Biochemist: This site on the DUF4180 domain-containing protein from a Gammaproteobacteria bacterium mixes greasy side chains with acidic, basic and amide groups, spread over helices and loops. How does an antibody Fv cover the nonpolar parts without leaving the polar ones short of partners?

The target sequence is MQFNQLSEVMTLLGESFDRGGGLIIRETELGENFFDLSTGLAGELFQKFCNYQQKLAIVIGDLGNYSERLQELASEHRKHQNVRCREF

The starting Fv is VH: EVQLVESGGGLVKPGGSLKLSCTASGFTFSSYLMSWVRQTPEKRLEWVAFINSGGNIIYYPDTVKGRFTISRDNAENTLYLQMSSLKSEDTAIYYCARGRQVIPEYWGLGTTLTVSS VL: DIQMTQSPSSLSASLGGRVTITCKASQDISKFLAWYQHKPGKGPRLLIHYGKILQPGIPSRFSGSGSGRDYSFSISNLEPEDVATYYCLQLYEFLSFGAGTKLELK

Here is the predicted structure of the unmutated complex.
Amino acid sequence: MQFNQLSEVMTLLGESFDRGGGLIIRETELGENFFDLSTGLAGELFQKFCNYQQKLAIVIGDLGNYSERLQELASEHRKHQNVRCREF
Amino acid sequence: EVQLVESGGGLVKPGGSLKLSCTASGFTFSSYLMSWVRQTPEKRLEWVAFINSGGNIIYYPDTVKGRFTISRDNAENTLYLQMSSLKSEDTAIYYCARGRQVIPEYWGLGTTLTVSS
Amino acid sequence: DIQMTQSPSSLSASLGGRVTITCKASQDISKFLAWYQHKPGKGPRLLIHYGKILQPGIPSRFSGSGSGRDYSFSISNLEPEDVATYYCLQLYEFLSFGAGTKLELK
């Protein structure tokens, strides 16, 4: 299922609570609206995770090389931001 | 049928302590985020705590942080609220609620705490 | 903290009529708002989430609308069982409730 609507934000937040306070979302799980800045979808997702102090990592890149380093960073809480986008 | 039954309310003097319990049935308790919400004598609703399904992610508003502790026993299908350093403004009906994500979806009937001299 | 200003604090209406209750948030909450019905001796009942989506089993005479900071809740074709106190709840950043609206019948 691809995340593509504002109404789906709370569902992803709920998943982060079930996964110990963090969520990794891969590029293939994101719909077109996430990448379109005018929709506000990415910004709202990031803001909601920050508001609820949950960690979020967005993994962009599908060359088949998915480092454990990026996965570890996606699961870690960051003091400046709870949310990171990483290209791999 | 989803059921949530709160208990343990009563009359306590300021500075005292009391532990509330909420027994759950009719659903898989260990799969749900749970919360405590209270209704004051002025009929205001105030969130006081929530806890994730695993019991390791817990949040409180500043009004109760440091004085209240939420916990759960998933083997006994029971949610708890340990309250200490109680103040008159803690007087309320305390509701246990099952979350759909963070939204309190199903609520119990409540148990009444009165903090009075 | 996000504050919810709910109005009116009370209202009185006739059977079969329509009422509207409003909540204004201190900031944009992007439709992360719910509406509850609360009757004495019972737990609150979730009616509407995400500003407008009815919970299963809630009659369609209940409705919600709004965006940004401004939200409305309406009951049409009022029935005796609608006598209750109604609350909005923001879920944009943790939980804050409106002060409630007590609905009475004339």

Structural biologist: We can follow that through its variants. Nothing here is assayed; the structures and all effects on binding are a model's predictions. Numbering runs sequentially along each chain. Binder residues carry VH or VL, and the rest belong to the target. Each variant is built on and compared with the baseline, the best design so far.

Biochemist: What does VH L33V do? That CDR-H1 leucine rests against F17.

Structural biologist: Predicted binding is weaker, so the leucine stays. The variant has no reliable pose from which to read contacts, but the shorter valine may fail to reach the ring.

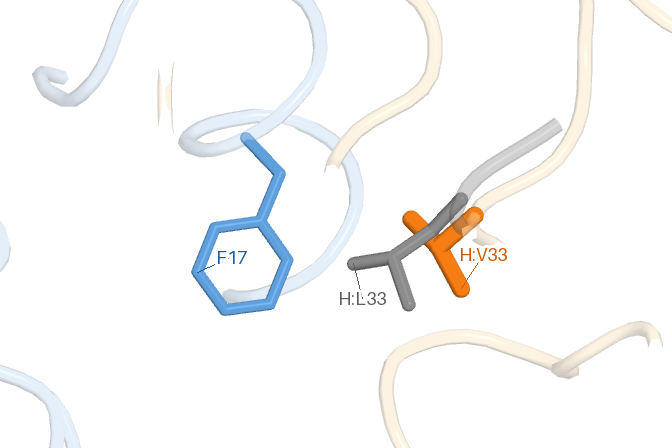
VH L33V beside F17, with the old side chain in gray, the new one in orange and the target in blue. The close-ups each come from a single predicted structure, whose polar contacts are dashed; the description keeps to bonds found in a majority of the models.

Biochemist: And VH F50N with VH Y59S, in CDR-H2? Both original rings touch F17, and the tyrosine also hydrogen-bonds to Q54 and the backbone of Y52 and Q53.

Structural biologist: The predicted effect is negative, and neither is kept. The pose is again uncertain. Two small polar residues probably cover F17 poorly, though I cannot divide the blame.

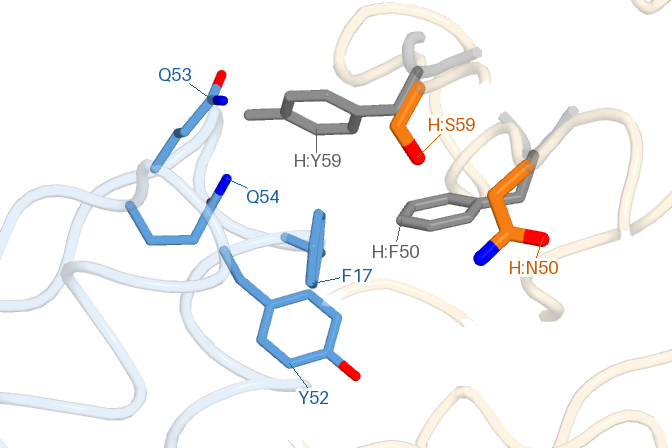
VH F50N and VH Y59S laid onto the earlier design's pose, with target F17, Y52, Q53 and Q54.

Biochemist: What about VL Y50V with VL F94T? The CDR-L2 tyrosine lies against L6 and S7, while the CDR-L3 phenylalanine packs against Y52 and bonds to it through its backbone.

Structural biologist: Computed binding goes down, leaving the starting design in place. No dependable pose emerges. The lost aromatic surface at either position could be responsible.

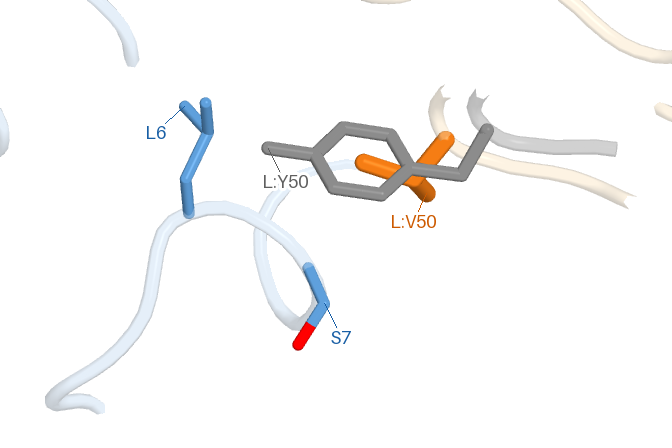
VL Y50V with target L6 and S7.

Biochemist: Take VH L33H with VH S53K. The leucine contacts F17, and the CDR-H2 serine hydrogen-bonds to D18.

Structural biologist: Predicted binding is stronger, and this becomes the baseline. Histidine keeps the F17 contact, while lysine packs against D18 and forms a salt bridge. VH N56 also engages G20 and VH Y59 settles against Y52, although VH V102 leaves F17. Pairing the acid while still covering the ring is a plausible explanation, but neither replacement is isolated.

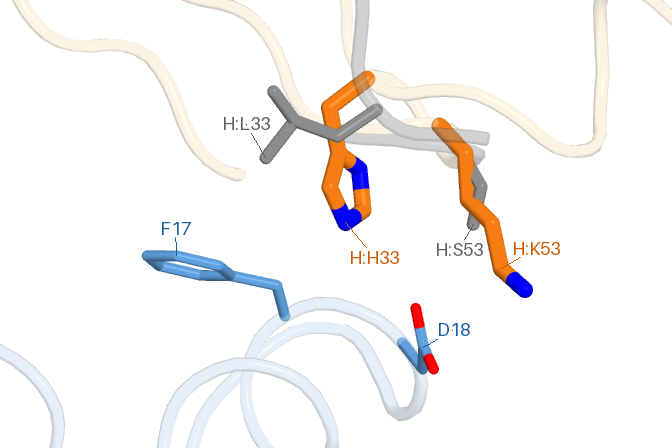
VH L33H and VH S53K with target F17 and D18.

Biochemist: How does VL Y92D fare? This CDR-L3 tyrosine leans on Q47, and its backbone bonds to N51.

Structural biologist: It is predicted to be beneficial and is carried forward. Aspartate preserves the backbone bond and makes a salt bridge with K48. It also sits close to the like charge of E44, so I infer that the attraction outweighs both that repulsion and the lost Q47 packing.

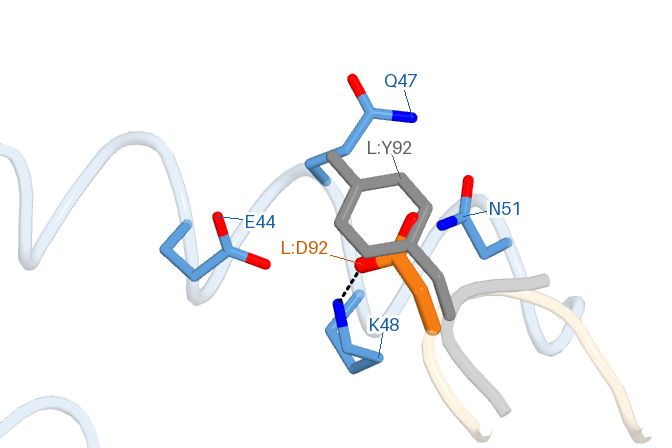
VL Y92D with target E44, Q47, K48 and N51.

Biochemist: Next door is VL E93N, where the glutamate packs against N51.

Structural biologist: Predicted binding is improved, and the asparagine joins the baseline. It touches N51 just as glutamate does, so contacts don't explain the gain. Shedding an unpaired negative charge beside VL D92 may help.

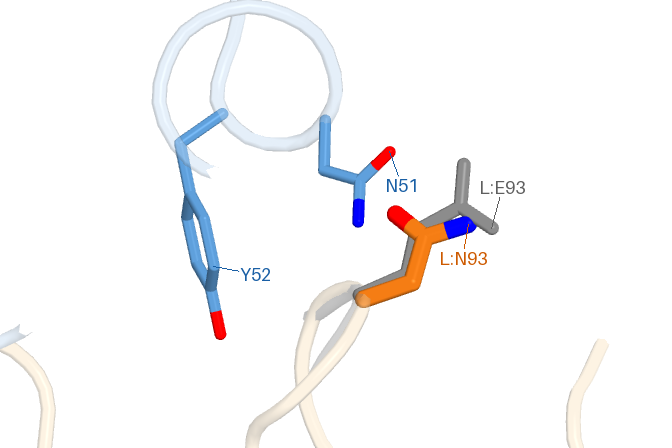
VL E93N with target N51 and Y52.

Biochemist: What happens with VL F94G? The phenylalanine meets Y52 with both its ring and a backbone hydrogen bond.

Structural biologist: Predicted binding is much weaker, so phenylalanine remains. The backbone bond survives, but the packing against Y52 disappears. Elsewhere VH V102 regains F17 and VH H33 stops packing against D18. The backbone bond is apparently not enough without the ring, and glycine may also loosen the loop.

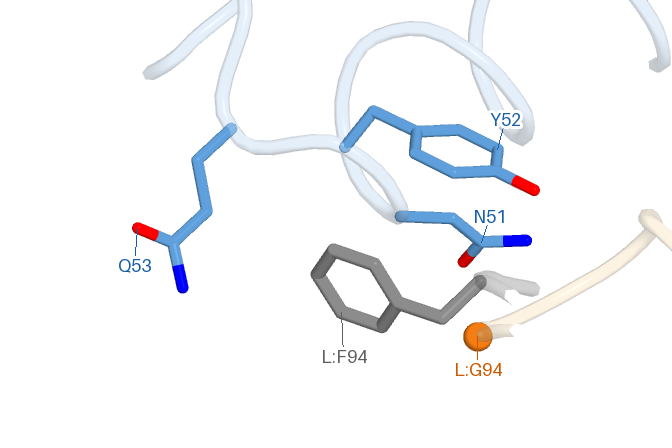
VL F94G with target N51, Y52 and Q53.

Biochemist: And VL Y50T, at the tyrosine covering L6 and S7?

Structural biologist: The predicted effect is negative, and the baseline stands. Threonine still touches both residues, and VL K31 and VL F32 gain contact with L6, while VH N56 loses its packing against G20. A small branched side chain probably covers this stretch of helix less well than a broad ring.

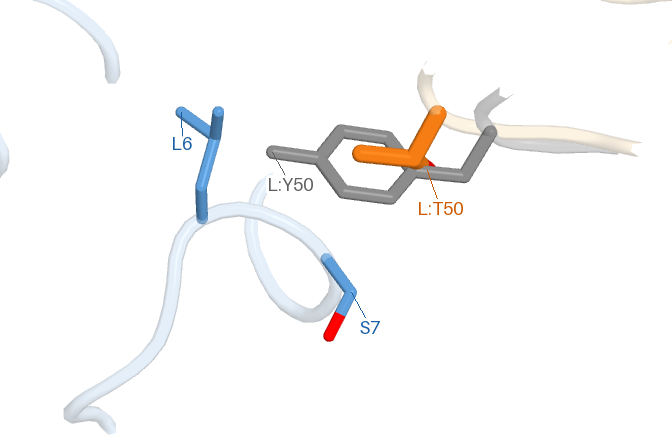
VL Y50T with target L6 and S7.

Biochemist: Consider VH Y59F with VH Q101E. The tyrosine packs against F17 and Y52 and bonds to Q54 and the Y52 backbone. The CDR-H3 glutamine touches M10 and bonds to T11.

Structural biologist: Computed binding goes down, and both are dropped. Glutamate keeps M10 and engages T11 more closely, but phenylalanine retains only F17. VH H33 also loses its packing and hydrogen bond with D18, and VH N56 its bond to G20. The missing hydroxyl is a likely cause, though a new charge beside M10 could contribute.

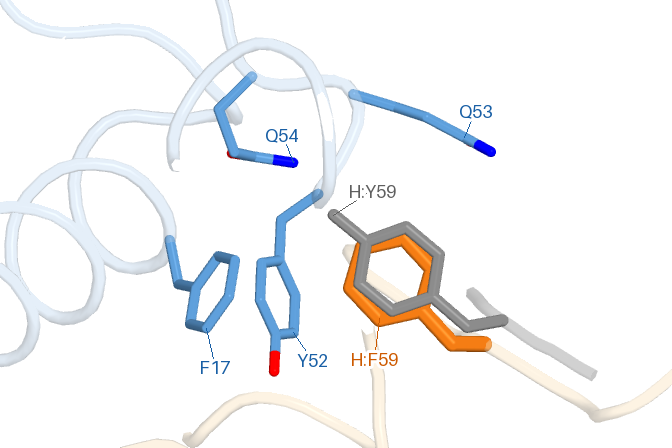
VH Y59F with target F17, Y52, Q53 and Q54.

Biochemist: What of VH Q101V, VL F32W and VL L91Y together? The glutamine contacts M10 and T11. The CDR-L1 phenylalanine touches V9, M10, E44 and K48, and the CDR-L3 leucine bonds to Y52 through its backbone.

Structural biologist: Predicted binding is stronger, and all three enter the baseline. Valine gives up the T11 bond and packs against M10 and G14. Tryptophan spans S7, V9, M10 and K48 and hydrogen-bonds to E44. Tyrosine keeps the backbone bond and adds contact with M10, while VL D92 now also packs against K48. Enclosing the methionine and offering E44 an indole NH both make chemical sense, but the credit belongs to the set.

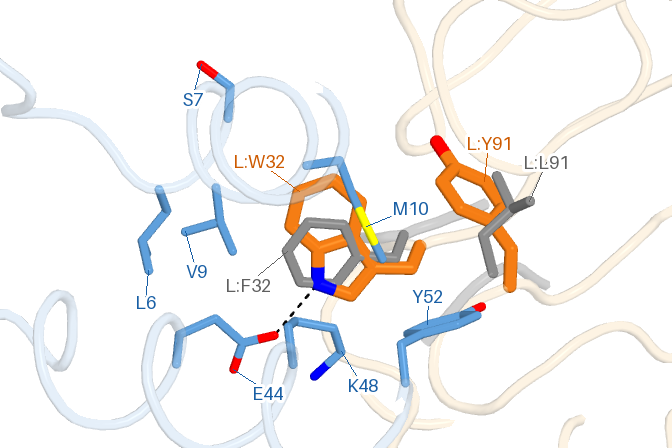
VL F32W and VL L91Y with target S7, V9, M10, E44, K48 and Y52.

Biochemist: Then VH N52M with VL W32F? The CDR-H2 asparagine bonds to the F17 backbone, and the tryptophan covers the M10 patch and bonds to E44.

Structural biologist: The pair is predicted to be strongly deleterious and is discarded. There is no trustworthy pose. Neither new side chain can donate a hydrogen bond, which may matter at either position or both.

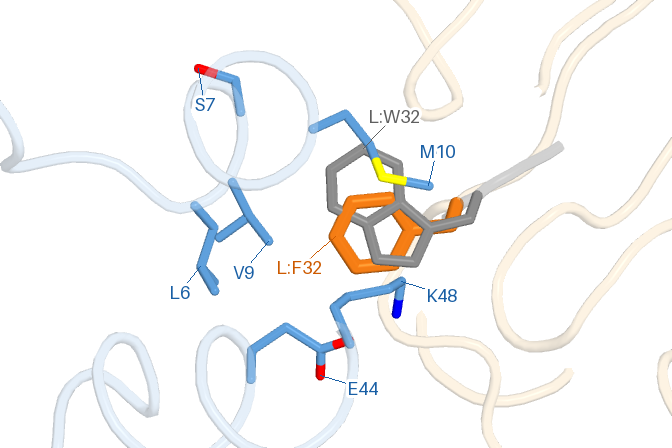
VL W32F with target S7, V9, M10, E44 and K48.

Biochemist: Suppose VH Y59F comes with VH V101T. The tyrosine contacts F17, Y52 and Q54, and the valine sits against M10 and G14.

Structural biologist: Predicted binding is greatly reduced, so neither stays. Phenylalanine packs against F17 and Y52 but forms no hydrogen bonds, and threonine keeps only M10. VH H33 again loses D18, and VH N56 its G20 bond. Those losses accompany both VH Y59F variants, suggesting that the hydroxyl steadies the neighboring contacts. Threonine's polarity may add its own cost.

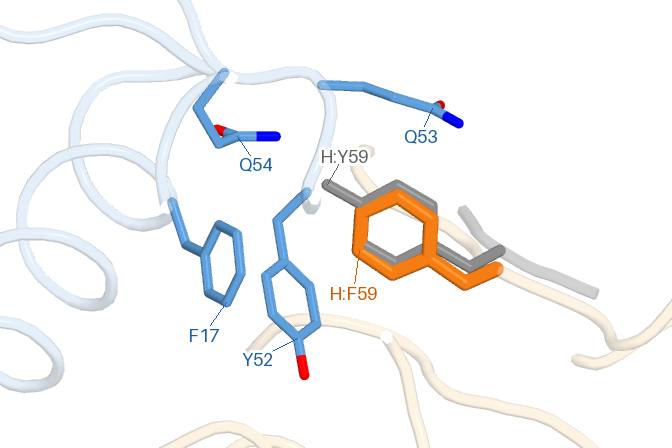
VH Y59F with target F17, Y52, Q53 and Q54.

Biochemist: How about VH R100Y? This CDR-H3 arginine only grazes G14.

Structural biologist: Predicted binding is essentially unchanged, and the baseline keeps arginine. Tyrosine finds no lasting contact, and VH V101 slips off G14. The position seems too peripheral for a ring to help.

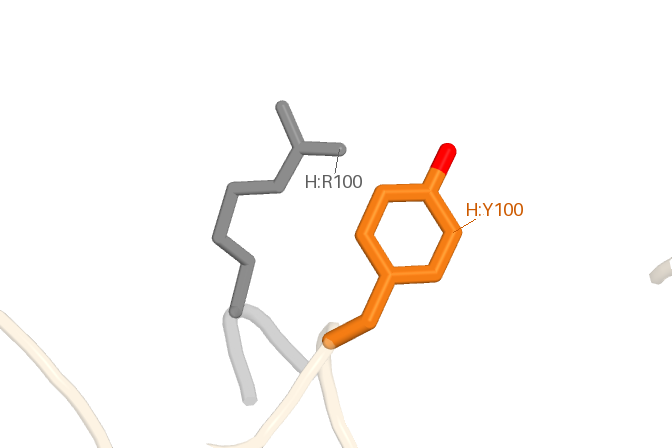
VH R100Y, with no target residue near enough to be drawn.

Biochemist: And VH V101I, at the valine against M10 and G14?

Structural biologist: Computed binding goes down, so valine is retained. Isoleucine holds M10 but loses G14. That contact also lapses in the neutral VH R100Y variant, so it is probably not the whole explanation. The extra carbon may fit awkwardly against the helix.

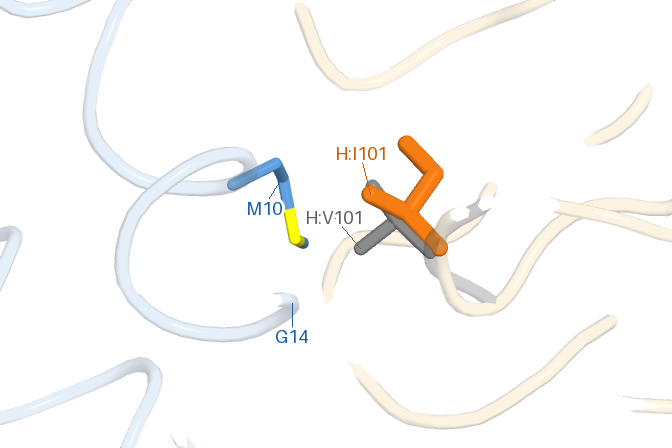
VH V101I with target M10 and G14.

Biochemist: What if VH R100Y is paired with VL N93K? The arginine brushes G14, and the asparagine lies against N51.

Structural biologist: The combination is predicted to be neutral and is not adopted. Tyrosine again has no steady partner, and lysine keeps N51. Packing lapses between VH V101 and G14, and between VL D92 and K48. Lysine finds no acid to pair with, which may be why its charge brings no gain.

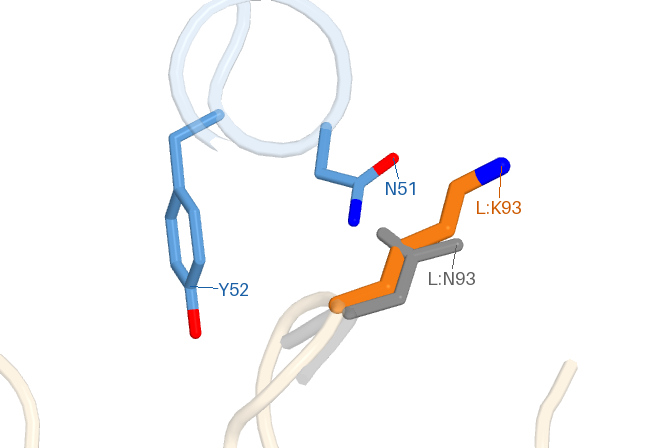
VL N93K with target N51 and Y52.

Biochemist: Take VH Y59N with VL S30N. The tyrosine links F17, Y52 and Q54, while the CDR-L1 serine now hardly reaches E44.

Structural biologist: The predicted effect is strongly negative, and the baseline holds. VL N30 gains a hydrogen bond to E44, but VH N59 merely skims Q53. Packing against G20 and G14 is lost too. I suspect that the missing tyrosine dominates, since an amide lacks its reach and surface.

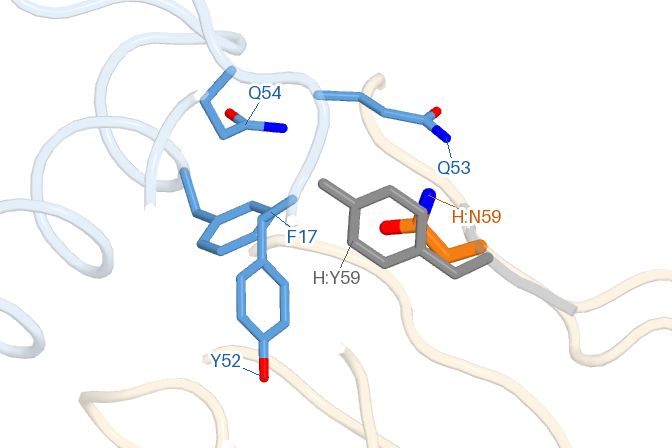
VH Y59N with target F17, Y52, Q53 and Q54.

Biochemist: What does VH Y59V do alone, at that same link between F17, Y52 and Q54?

Structural biologist: Predicted binding is far weaker, and tyrosine stays. The pose cannot be placed with confidence, but this variant isolates the position. A small hydrophobic group seems a poor substitute for a ring tipped with a hydroxyl.

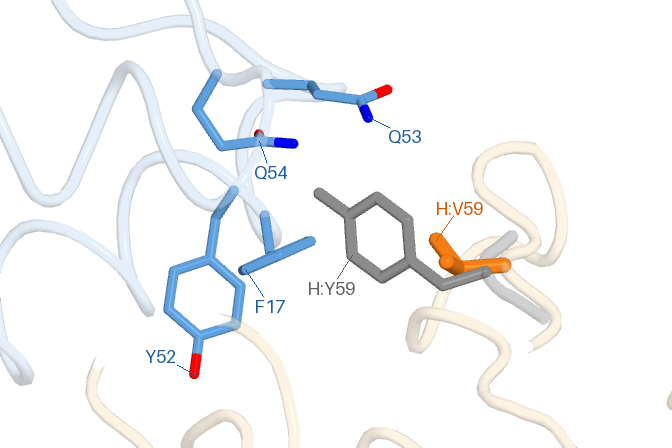
VH Y59V with target F17, Y52, Q53 and Q54.

Biochemist: And VL N93S, where asparagine touches N51?

Structural biologist: Computed binding stays about level, so asparagine is kept. Serine also contacts N51, although VH H33 no longer packs against D18, nor VL D92 against K48. With asparagine, serine and lysine all tolerated, the earlier gain more likely comes from removing glutamate than from anything special about the amide.

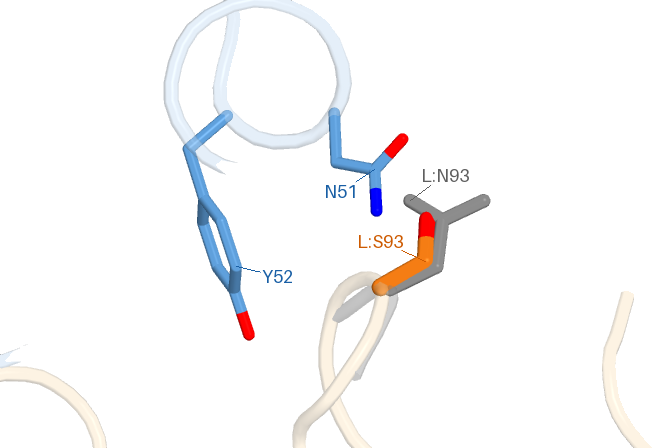
VL N93S with target N51 and Y52.

Biochemist: Which design comes out best overall?

Structural biologist: The one carrying VH L33H, VH S53K, VH Q101V, VL F32W, VL L91Y, VL Y92D and VL E93N. Its predicted binding is much stronger than the starting design's, and its interface is modelled with confidence.

Its sequence is VH: EVQLVESGGGLVKPGGSLKLSCTASGFTFSSYHMSWVRQTPEKRLEWVAFINKGGNIIYYPDTVKGRFTISRDNAENTLYLQMSSLKSEDTAIYYCARGRVVIPEYWGLGTTLTVSS VL: DIQMTQSPSSLSASLGGRVTITCKASQDISKWLAWYQHKPGKGPRLLIHYGKILQPGIPSRFSGSGSGRDYSFSISNLEPEDVATYYCLQYDNFLSFGAGTKLELK

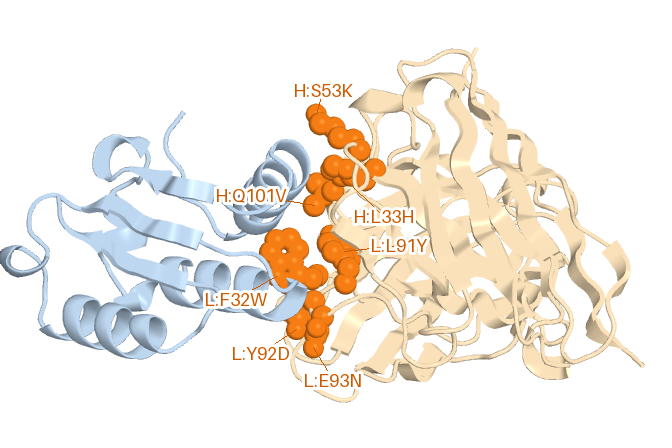
The whole final complex, with the target in pale blue, the binder in pale orange and side chains that differ from the start as orange spheres.

Biochemist: So what does this target want from a binder?

Structural biologist: The predictions favor close cover of its nonpolar side chains, with polar partners around them. F17 is surrounded by VH H33, VH F50, VH I57, VH Y59 and VH V102, while VH N52 and VH N56 bond to the nearby backbone. The clearest preferences are tyrosine at VH 59, for packing and hydrogen bonding together, and an aromatic ring at VL 94 against Y52. Around M10, the favored set is a compact valine at VH 101, tryptophan at VL 32 and tyrosine at VL 91, with the VL Y50 ring beside S7. Opposite charges suit D18 and K48, supplied by VH K53 and VL D92, though only the latter is supported by a single replacement.

The predictions argue against shrinking the interface aromatics, removing the VH Y59 hydroxyl, enlarging VH V101 or placing glutamate at VL 93. Otherwise VL 93 tolerates the polar residues tried, and a ring at VH 100 offers no predicted gain.